# Meeting a Lysine Pair: An Antibody Fv Against a DUF3575 Domain Protein

Two neighbouring lysines stand out at this site. Long, flexible and positively charged, they can pair with acids, yet their chains also offer greasy surface to lean on. They belong to a DUF3575 domain-containing protein from Cyclobacterium, and the binder is an antibody Fv with a heavy and a light chain. Every structure and every binding effect described here is computed, not measured.

Target sequence: MAQGEFSKINTYASIGAVPGLEALMNVEILINDGGYLTWYGRAGLGYSGIILAEGGPGVLAAMTLLTGKKNHHLELNGGAFVGYDNYHDDTFVLPSLDLGYRFQKPSGGILFKVKAGILGLGLGLGYSF

Starting design: VH: EVKLEESGGGLVQPGGSMKLSCVASGFNFDDYNMNWVRQSPEKGLEWVAEIDFLDDEDVTYYAESVKGRFTISSDKSKRSVYLQMNNLRAEDTGIYFCSLESFSTQYWGQGTLVTVSS VL: QAVVTQESALTTSPGETVTLTCRSSTGAAAIFIVFNWVQEKPDHLFTGLIGGLLLRAPGVPARFSGSLIGDKAALTITGAQTDDEAIYFCALRSKNTLVFGGGTKLTVL

The two are predicted to dock like this:
């Protein structure tokens, strides 16, 4: 029985654009539920890049911080995407740093987010288990 | 101005029961959580119980030392939070405070003395 | 079970800067953990000073500040005053528990 405990696993799809580009499937795993601060480890799989520069398929590794105990959260996200650019035939690394809003009930259910970061604006939609 | 007043303390024999009350004003219940904290010479400050006023439900937590014996509850219409204490032991003796907590701020009452002695 | 450790006593003089520290036995980095600071004056008068490791509560004098030093939470009093003589508790906040330290008795001579 969940007595206000945050979900241990989240899954969501995320998209983002301008000046970067993002289309990812993401999994978050609870690292620490500190009450007012909740930390997740995040892994993403899909496509990311910078428009008119480098881009390609790859993986994201990041940390997610949520603030607040209720349904509405300020979100911070930081990590890196490692991808392969088939046009330039090389591996590239992009930093990921975002600030946003997330709706996520402590008891689980539909999760959605909007974010702004160094790679642009983005949206996410998924489910908190 | 946040104002907290505890009441209901007194002398009780081991195994007895007692109910503490905290009347709170000057705040929105949805912006804060309420804690009961006790102080004794032997153990210093010890958190006892918490009620969190979440968006979809209220949630309670208890210290292991009181779990199963103490119950925290609220009556928002009376702006009150309660601590029902059952099967009291000598180690439950102390001054009991209600405390409002947000991420940045804590407010404390003046406390009510509970003495468990035969 | 986490244990929160504080200095038992510190002595300072009016006008000096003193720093109190607070450490969790679990060894978790303080960035993942929320620490609060509370002042106790006679007779059992508790005042919240710092929440969320860093945030000064409304009405708390600016000479009180919260910070992180390594893996310890710290309360710094810049320019201590004689009425700052008190017992200072830190508390470790997690989702389902709040754990207090033993308190630091600050004497201002």
């Amino acid at each position: 029985m969940a007595q206000g405990e945050f979900s241990k696993i989240n899954t969501y799809a995320s998209i983002g654009a301008v000046p970067g580009l993002e289309a990812l499937m993401n999994v978050e795993i609870l690292i620490n539920d500190g009450g007012y601060l909740t930390w997740y480890g995040r892994a993403g799989l899909g496509y990311s890049g910078i428009i008119l520069a480098e881009g390609g398929p790859g993986v994201l590794a990041a940390m997610t911080l949520l603030t607040g105990k209720k349904n509405h959260h300020l979100e911070l996200n930081g990590g890196a995407f490692v991808g392969y650019d088939n046009y330039h035939d090389d591996t590239f690394v992009l930093p990921s740093l975002d600030l946003g809003y997330r709706f996520q009930k402590p008891s689980g259910g539909i999760l959605f987010k909007v974010k702004a970061g160094i790679l642009g604006l983005g949206l996410g939609l998924g489910y908190s288990f | 101005e946040v104002k907290l007043e505890e009441s209901g303390g007194g002398l009780v024999q081991p195994g007895g029961s007692m109910k503490l009350s905290c009347v709170a004003s000057g705040f929105n219940f949805d912006d804060y959580n309420m804690n009961w904290v006790r102080q004794s010479p032997e153990k210093g400050l010890e958190w006892v119980a918490e009620i969190d006023f979440l968006d979809d439900e209220d949630v309670t937590y208890y210290a292991e030392s009181v779990k199963g014996r103490f119950t925290i509850s609220s009556d928002k219409s009376k702006r009150s939070v309660y601590l029902q204490m059952n099967n009291l032991r000598a180690e439950d003796t102390g001054i009991y405070f209600c405390s409002l907590e947000s991420f940045s701020t804590q407010y404390w009452g003046q406390g009510t003395l509970v003495t468990v002695s035969s | 079970q986490a244990v929160v450790t504080q200095e038992s006593a510190l002595t300072t003089s009016p006008g000096e800067t003193v720093t109190l520290t607070c450490r969790s036995s679990t060894g978790a980095a303080a960035i993942f953990i929320v620490f609060n600071w509370v002042q106790e004056k006679p007779d059992h008068l508790f005042t919240g000073l710092i929440g969320g490791l860093l945030l000064r509560a409304p009405g708390v004098p600016a000479r009180f500040s919260g910070s992180l030093i390594g893996d310890k939470a710290a309360l710094t009093i810049t320019g201590a005053q004689t009425d700052d003589e008190a017992i200072y508790f830190c508390a470790l906040r997690s989702k389902n528990t709040l754990v207090f330290g033993g308190g630091t008795k600050l004497t201002v001579l």

Residues are numbered sequentially along each chain. The lysines are target Lys69 and Lys70. In the starting design, heavy Glu50 and Asp52 form salt bridges with Lys69, while the backbones of heavy Asp30 and Phe53 hydrogen-bond to Lys70. Heavy Phe103 packs on target Tyr36 and Leu37, and the light chain covers Trp39. This design is the first current lead.

## 1. Heavy Asp31Glu

Heavy Asp31, in CDR-H1, lies near target Lys70 but makes only slight contact. The mutation keeps the negative charge and lengthens the side chain.

Asp31Glu is expected to weaken the complex with the target by a large margin, so the starting design stays the current lead. The model gives no reliable placement for the variant. Since the charge is unchanged, the contacts do not explain so large a loss.

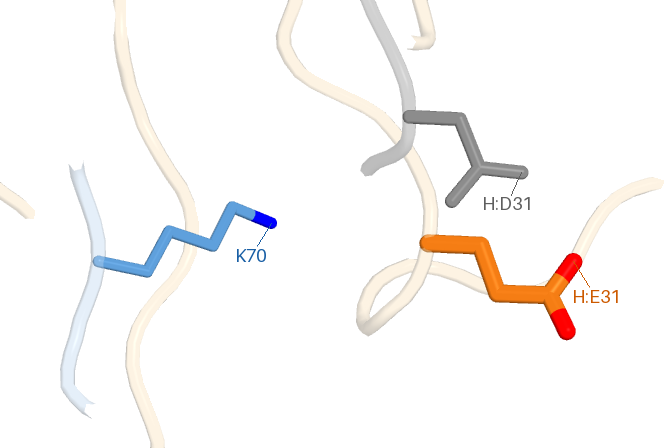
Heavy Asp31Glu, with the old side chain in gray, the new one in orange and target Lys70 in blue. Each close-up shows one of several predicted models, with close polar atoms joined by dashes; the discussion ignores those that don't recur across predictions.

## 2. Heavy Asp55Trp

Heavy Asp55, in CDR-H2, packs against target Lys70 and Asn71, and its side chain hydrogen-bonds to the backbone of Asn71. Tryptophan replaces this small acid with a large, neutral aromatic.

The mutation is predicted to weaken affinity for the target greatly, and the current lead is kept. No dependable pose emerges. A likely reason is the loss of negative charge beside a lysine.

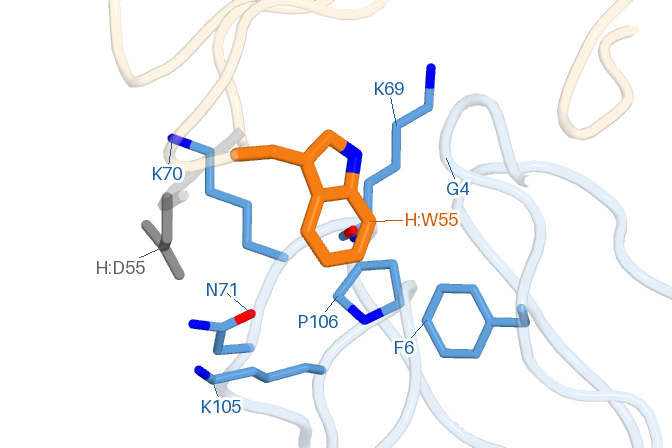
Heavy Asp55Trp laid onto the earlier design's pose, with target Lys69, Lys70, Asn71 and Pro106 among the residues drawn.

## 3. Heavy Asp55Thr

The same aspartate, with the same contacts to target Lys70 and Asn71, now becomes threonine, which is close in size and still polar but uncharged.

As far as binding the target goes, Asp55Thr is predicted to be strongly detrimental, and the lead does not change. Again the modelled complex cannot be placed with confidence. Threonine is far smaller than tryptophan, so the feature the two variants share, a missing negative charge, is the likelier cause.

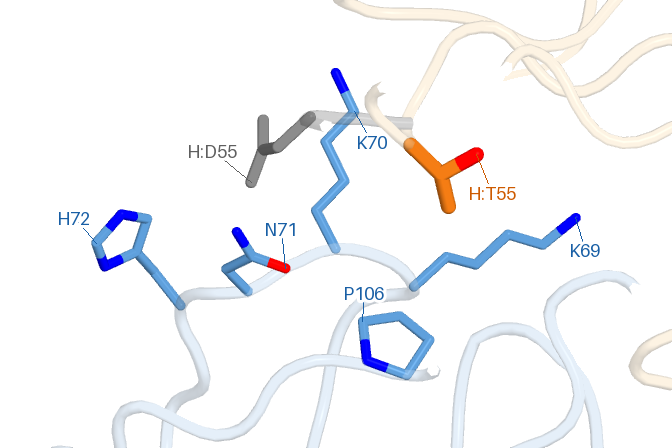
Heavy Asp55Thr laid onto the earlier design's pose, with target Lys69, Lys70, Asn71, His72 and Pro106.

## 4. Light Phe32Asp

Light Phe32, in CDR-L1, packs on target Trp39 and Met63, and its backbone hydrogen-bonds to Asn32. The mutation puts a charged side chain in place of an aromatic one.

The variant's predicted hold on the target is looser than the current lead's, a plain loss, so the lead stands. The binder shifts. Light Asp32 now packs on target Gly35 and Leu37, and its side chain hydrogen-bonds to the backbone of Tyr36 and Leu37. These polar contacts probably do not repay the lost hydrophobic packing on Trp39.

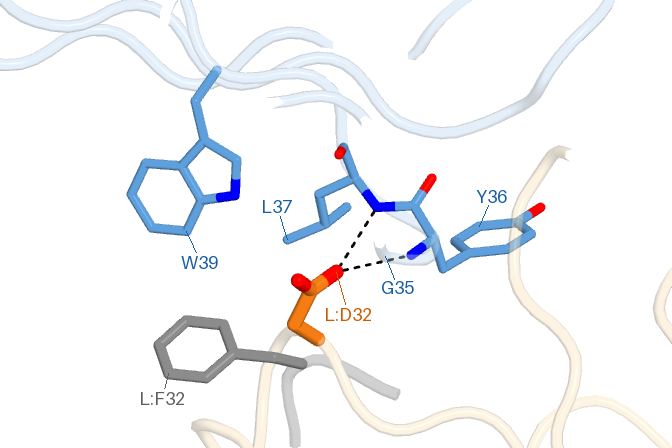
Light Phe32Asp, with the old binder laid onto the new pose, and target Gly35, Tyr36, Leu37 and Trp39.

## 5. Heavy Asp30Glu/Asp52Gly/Ser102Ala

Three heavy-chain mutations come together. The backbone of Asp30 hydrogen-bonds to target Lys70, Asp52 forms a salt bridge with Lys69, and Ser102 sits at the edge of Tyr36.

The combination is expected to weaken the complex with the target severely, leaving the starting design in the lead. The model settles on no convincing pose. Glycine removes the acid facing Lys69, but nothing here separates the three effects.

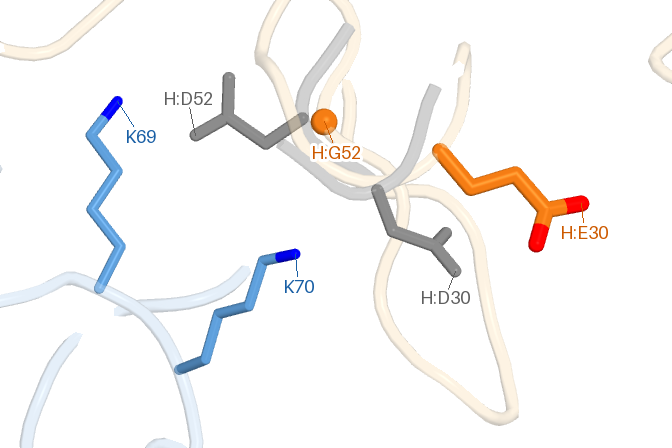
Heavy Asp30Glu and Asp52Gly laid onto the earlier design's pose, with target Lys69 and Lys70.

## 6. Heavy Asp55Pro

Heavy Asp55 changes once more, still from its place against target Lys70 and Asn71. Proline is compact, rigid and uncharged.

Asp55Pro is predicted to weaken affinity for the target by a wide margin, and the lead is retained. The variant's placement is unreliable. The result fits the earlier inference that an acid matters here, though proline's rigidity may add to the damage.

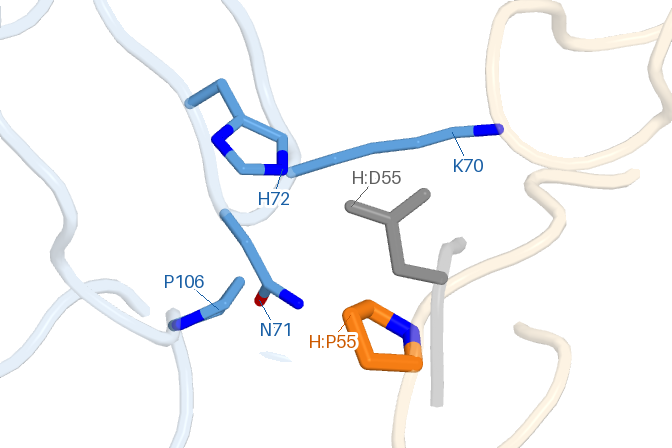
Heavy Asp55Pro, with target Lys70, Asn71, His72 and Pro106.

## 7. Heavy Phe53His/Leu54Val with Light Ser94Ala

In CDR-H2, the backbone of heavy Phe53 hydrogen-bonds to target Lys70, and heavy Leu54 packs on Lys69. Light Ser94, in CDR-L3, only grazes Gly34 and Gly35.

As far as binding the target goes, this trio is predicted to be highly detrimental, and the lead is unchanged. No trustworthy pose is available. The two heavy mutations trim or polarize hydrophobic side chains, which may hurt, but the blame cannot be divided.

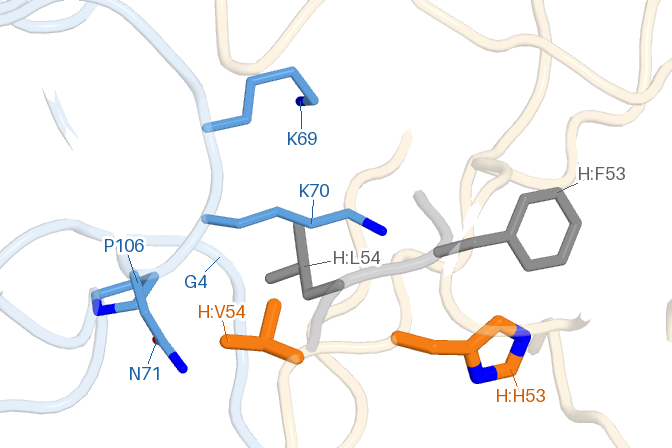
Heavy Phe53His and Leu54Val, with target Lys69, Lys70, Asn71 and Pro106 among the residues drawn.

## 8. Heavy Glu101Pro

Heavy Glu101, in CDR-H3, packs on target Tyr36 and hydrogen-bonds to it through its backbone. Proline alters both the side chain and the backbone's freedom.

The variant's hold on the target is predicted to be much looser than the current lead's, so the lead remains. The complex has no dependable pose. Proline's rigidity plausibly disturbs a loop that relies on a backbone contact.

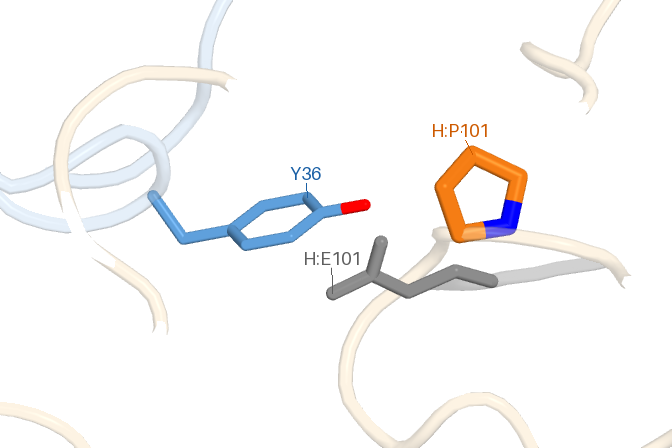
Heavy Glu101Pro laid onto the earlier design's pose, with target Tyr36.

## 9. Heavy Val59Leu

Heavy Val59, in CDR-H2, packs on target Gln3 and Gly4. Leucine is a slightly larger hydrophobic side chain.

Val59Leu is expected to strengthen the complex with the target, a plain gain, and this variant becomes the current lead. Leu59 packs on target Gly4 and Pro106. Nearby, heavy Leu54 moves from Lys69 to Pro106, and heavy Asp55 exchanges its contacts with Lys70 and Asn71 for a hydrogen bond to His72. The larger side chain probably fills the site better.

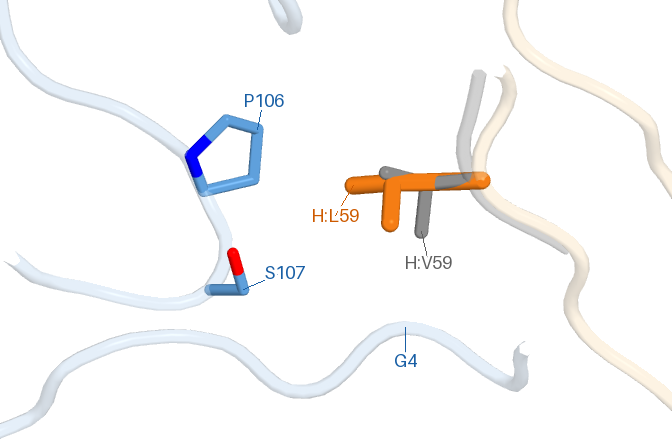
Heavy Val59Leu, with the old binder laid onto the new pose, and target Gly4, Pro106 and Ser107.

## 10. Heavy Asn33Asp with Light Phe32Ile/Ile33Asn

Heavy Asn33, in CDR-H1, lies loosely beside target Tyr36, Lys69 and Lys70. Light Phe32 packs on Asn32 and Trp39 and hydrogen-bonds to Asn32 through its backbone, while light Ile33 has little contact with Asn32.

Together these mutations are predicted to improve affinity for the target plainly, and the variant takes over as the current lead. Heavy Asp33 forms salt bridges with both lysines. Light Ile32 keeps its packing and adds a backbone hydrogen bond to Trp39; light Asn33 remains peripheral. The new acid suits the lysine pair, but its share of the gain is not isolated.

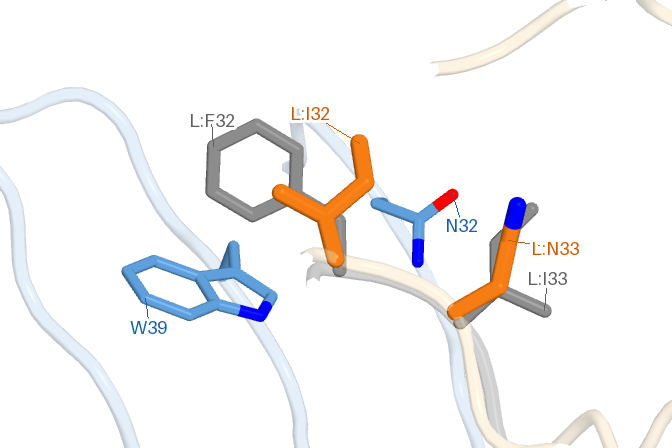
Light Phe32Ile and Ile33Asn, with target Asn32 and Trp39.

## 11. Heavy Glu57Asp with Light Ile32Phe/Lys95Ser

Heavy Glu57 has slight contact with target Ala2 and Ser107. Light Ile32 packs on Asn32 and Trp39. Light Lys95, in CDR-L3, packs on Phe6, forms a salt bridge with Asp33 and hydrogen-bonds to Thr38.

As far as binding the target goes, the combination is predicted to be strongly detrimental, and the lead holds. Light Ser95 keeps only a backbone hydrogen bond, now with Gly35, and light Phe32 touches only Trp39. Losing the Lys95 salt bridge is a plausible cost, though the mutations are not separated.

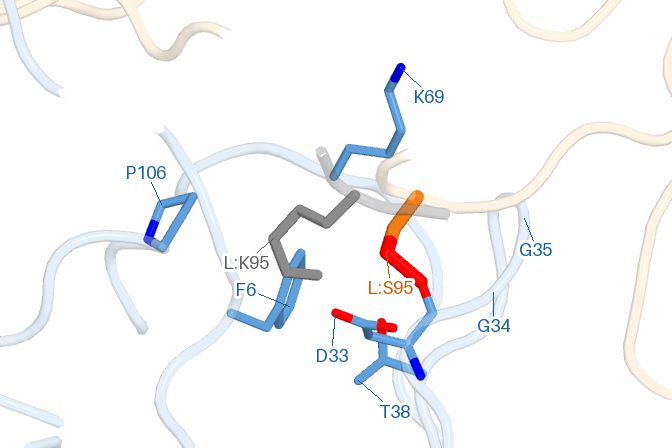
Light Lys95Ser, with target Phe6, Asp33, Gly35 and Thr38 among the residues drawn.

## 12. Heavy Asp52Thr/Leu59Val/Ser102Asn

Heavy Asp52 forms a salt bridge with target Lys69, Leu59 packs on Ala2, Gly4 and Pro106, and Ser102 lies at the margin of Tyr36.

The variant's predicted hold on the target is about as it was, so the current lead is not replaced. Thr52 and Val59 make only light contact, and heavy Asp33 loses its salt bridge with Lys69. Light Lys95 gains packing on target Asp33, which may compensate in part, but the contacts do not settle the matter.

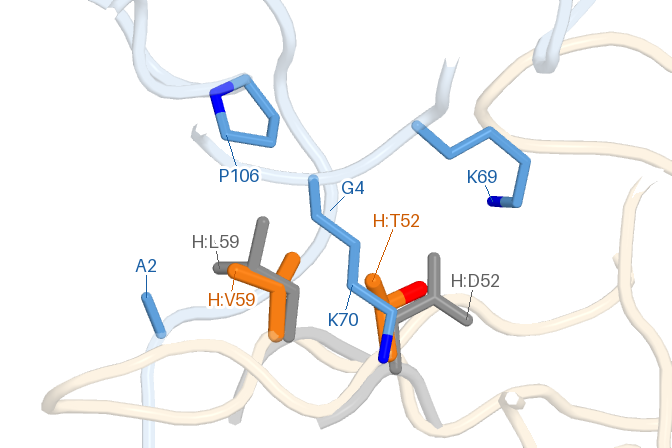
Heavy Leu59Val and Asp52Thr, with target Ala2, Gly4, Lys69, Lys70 and Pro106.

## 13. Heavy Leu59Val

This mutation alone returns position 59 to valine, giving up a leucine that packs on target Ala2, Gly4 and Pro106.

Leu59Val is expected to weaken the complex with the target greatly, and the lead stays. Val59 packs on Gln3 instead, and neighbouring heavy Thr60 and Tyr62 lose contacts with Gly4 and Gln3. The smaller side chain probably fills less of the site. Why valine is tolerated in the previous combination remains unexplained.

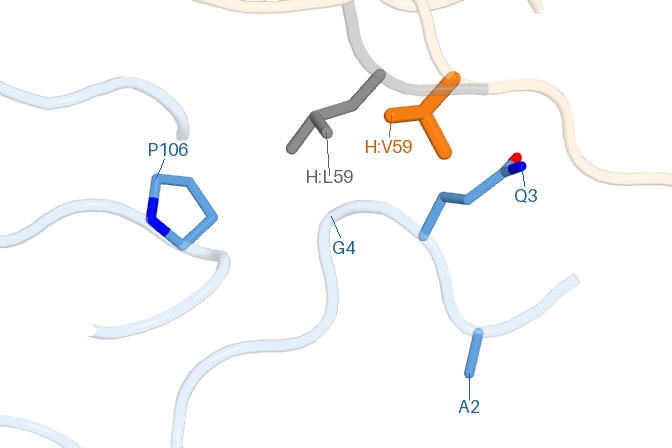
Heavy Leu59Val, with target Ala2, Gln3, Gly4 and Pro106.

## 14. Heavy Asp52Thr

Here Asp52, with its salt bridge to target Lys69, is replaced on its own.

Asp52Thr is predicted to leave affinity for the target about as is, and the current lead is kept. Thr52 only skirts the lysines, and heavy Asp33 again loses Lys69. The backbones of heavy Phe29 and Tyr32 gain hydrogen bonds to Lys70. Other acids near the lysines probably make this one dispensable.

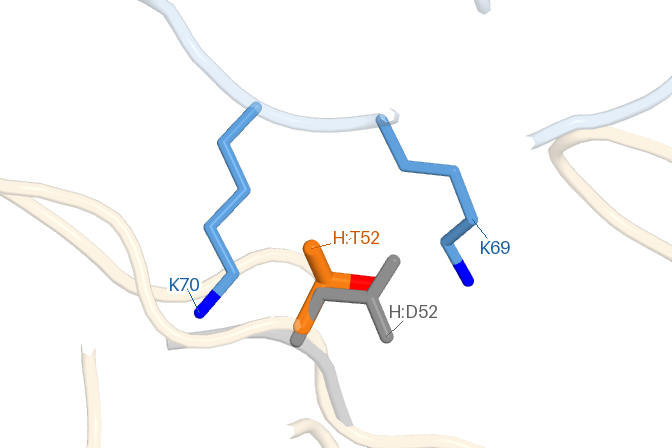
Heavy Asp52Thr, with target Lys69 and Lys70.

## 15. Heavy Phe53Tyr

Heavy Phe53 hydrogen-bonds to target Lys70 through its backbone. Tyrosine preserves the ring and adds a hydroxyl.

As far as binding the target goes, Phe53Tyr is predicted to be strongly detrimental, and the lead is unchanged. The backbone hydrogen bond survives, but heavy Asp30 loses its own to Lys70, and heavy Ile51 and Asp58 lose contacts with Met1 and Ala2. The added polar group may be poorly accommodated.

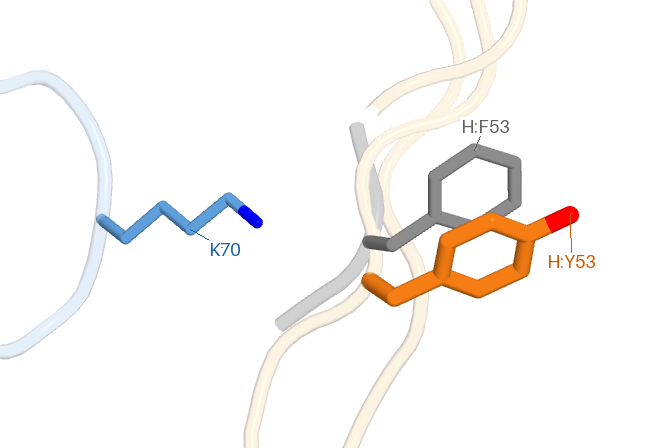
Heavy Phe53Tyr, with target Lys70.

## The Final Design

The best design is the variant from section 10, carrying heavy Asn33Asp and Val59Leu with light Phe32Ile and Ile33Asn. It is predicted to bind far better than the starting design, with moderate confidence in its modelled interface.

Final design: VH: EVKLEESGGGLVQPGGSMKLSCVASGFNFDDYDMNWVRQSPEKGLEWVAEIDFLDDEDLTYYAESVKGRFTISSDKSKRSVYLQMNNLRAEDTGIYFCSLESFSTQYWGQGTLVTVSS VL: QAVVTQESALTTSPGETVTLTCRSSTGAAAIINVFNWVQEKPDHLFTGLIGGLLLRAPGVPARFSGSLIGDKAALTITGAQTDDEAIYFCALRSKNTLVFGGGTKLTVL

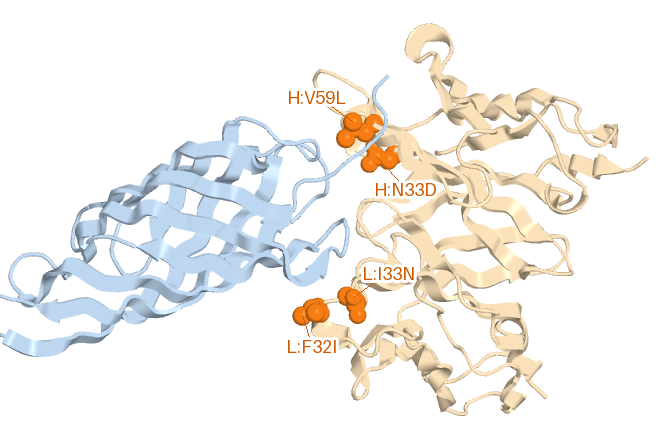
The whole final complex, with the target in pale blue, the binder in pale orange and the side chains that differ from the start as orange spheres.

## What This Target Wants from a Binder

The predictions favor negative charge around target Lys69 and Lys70, but not equally at every position. Heavy Asp55 appears essential in the starting design, where tryptophan, threonine and proline all fail. Heavy Asp33 accompanies a gain, though alongside two other mutations. Heavy Asp52 can become threonine in the final design at little predicted cost. Charge alone is not enough, as the loss from heavy Asp31Glu shows.

Beside target Gly4 and Pro106, heavy position 59 favors leucine over valine, with one unexplained exception in combination. Heavy position 53 favors phenylalanine; tyrosine fails alone, and histidine fails in company. Over target Trp39, light position 32 favors a hydrophobic side chain rather than aspartate, while the choice between isoleucine and phenylalanine is never tested alone. Light Lys95 is probably worth keeping for its salt bridge with target Asp33. The predictions also advise against proline at heavy positions 55 and 101.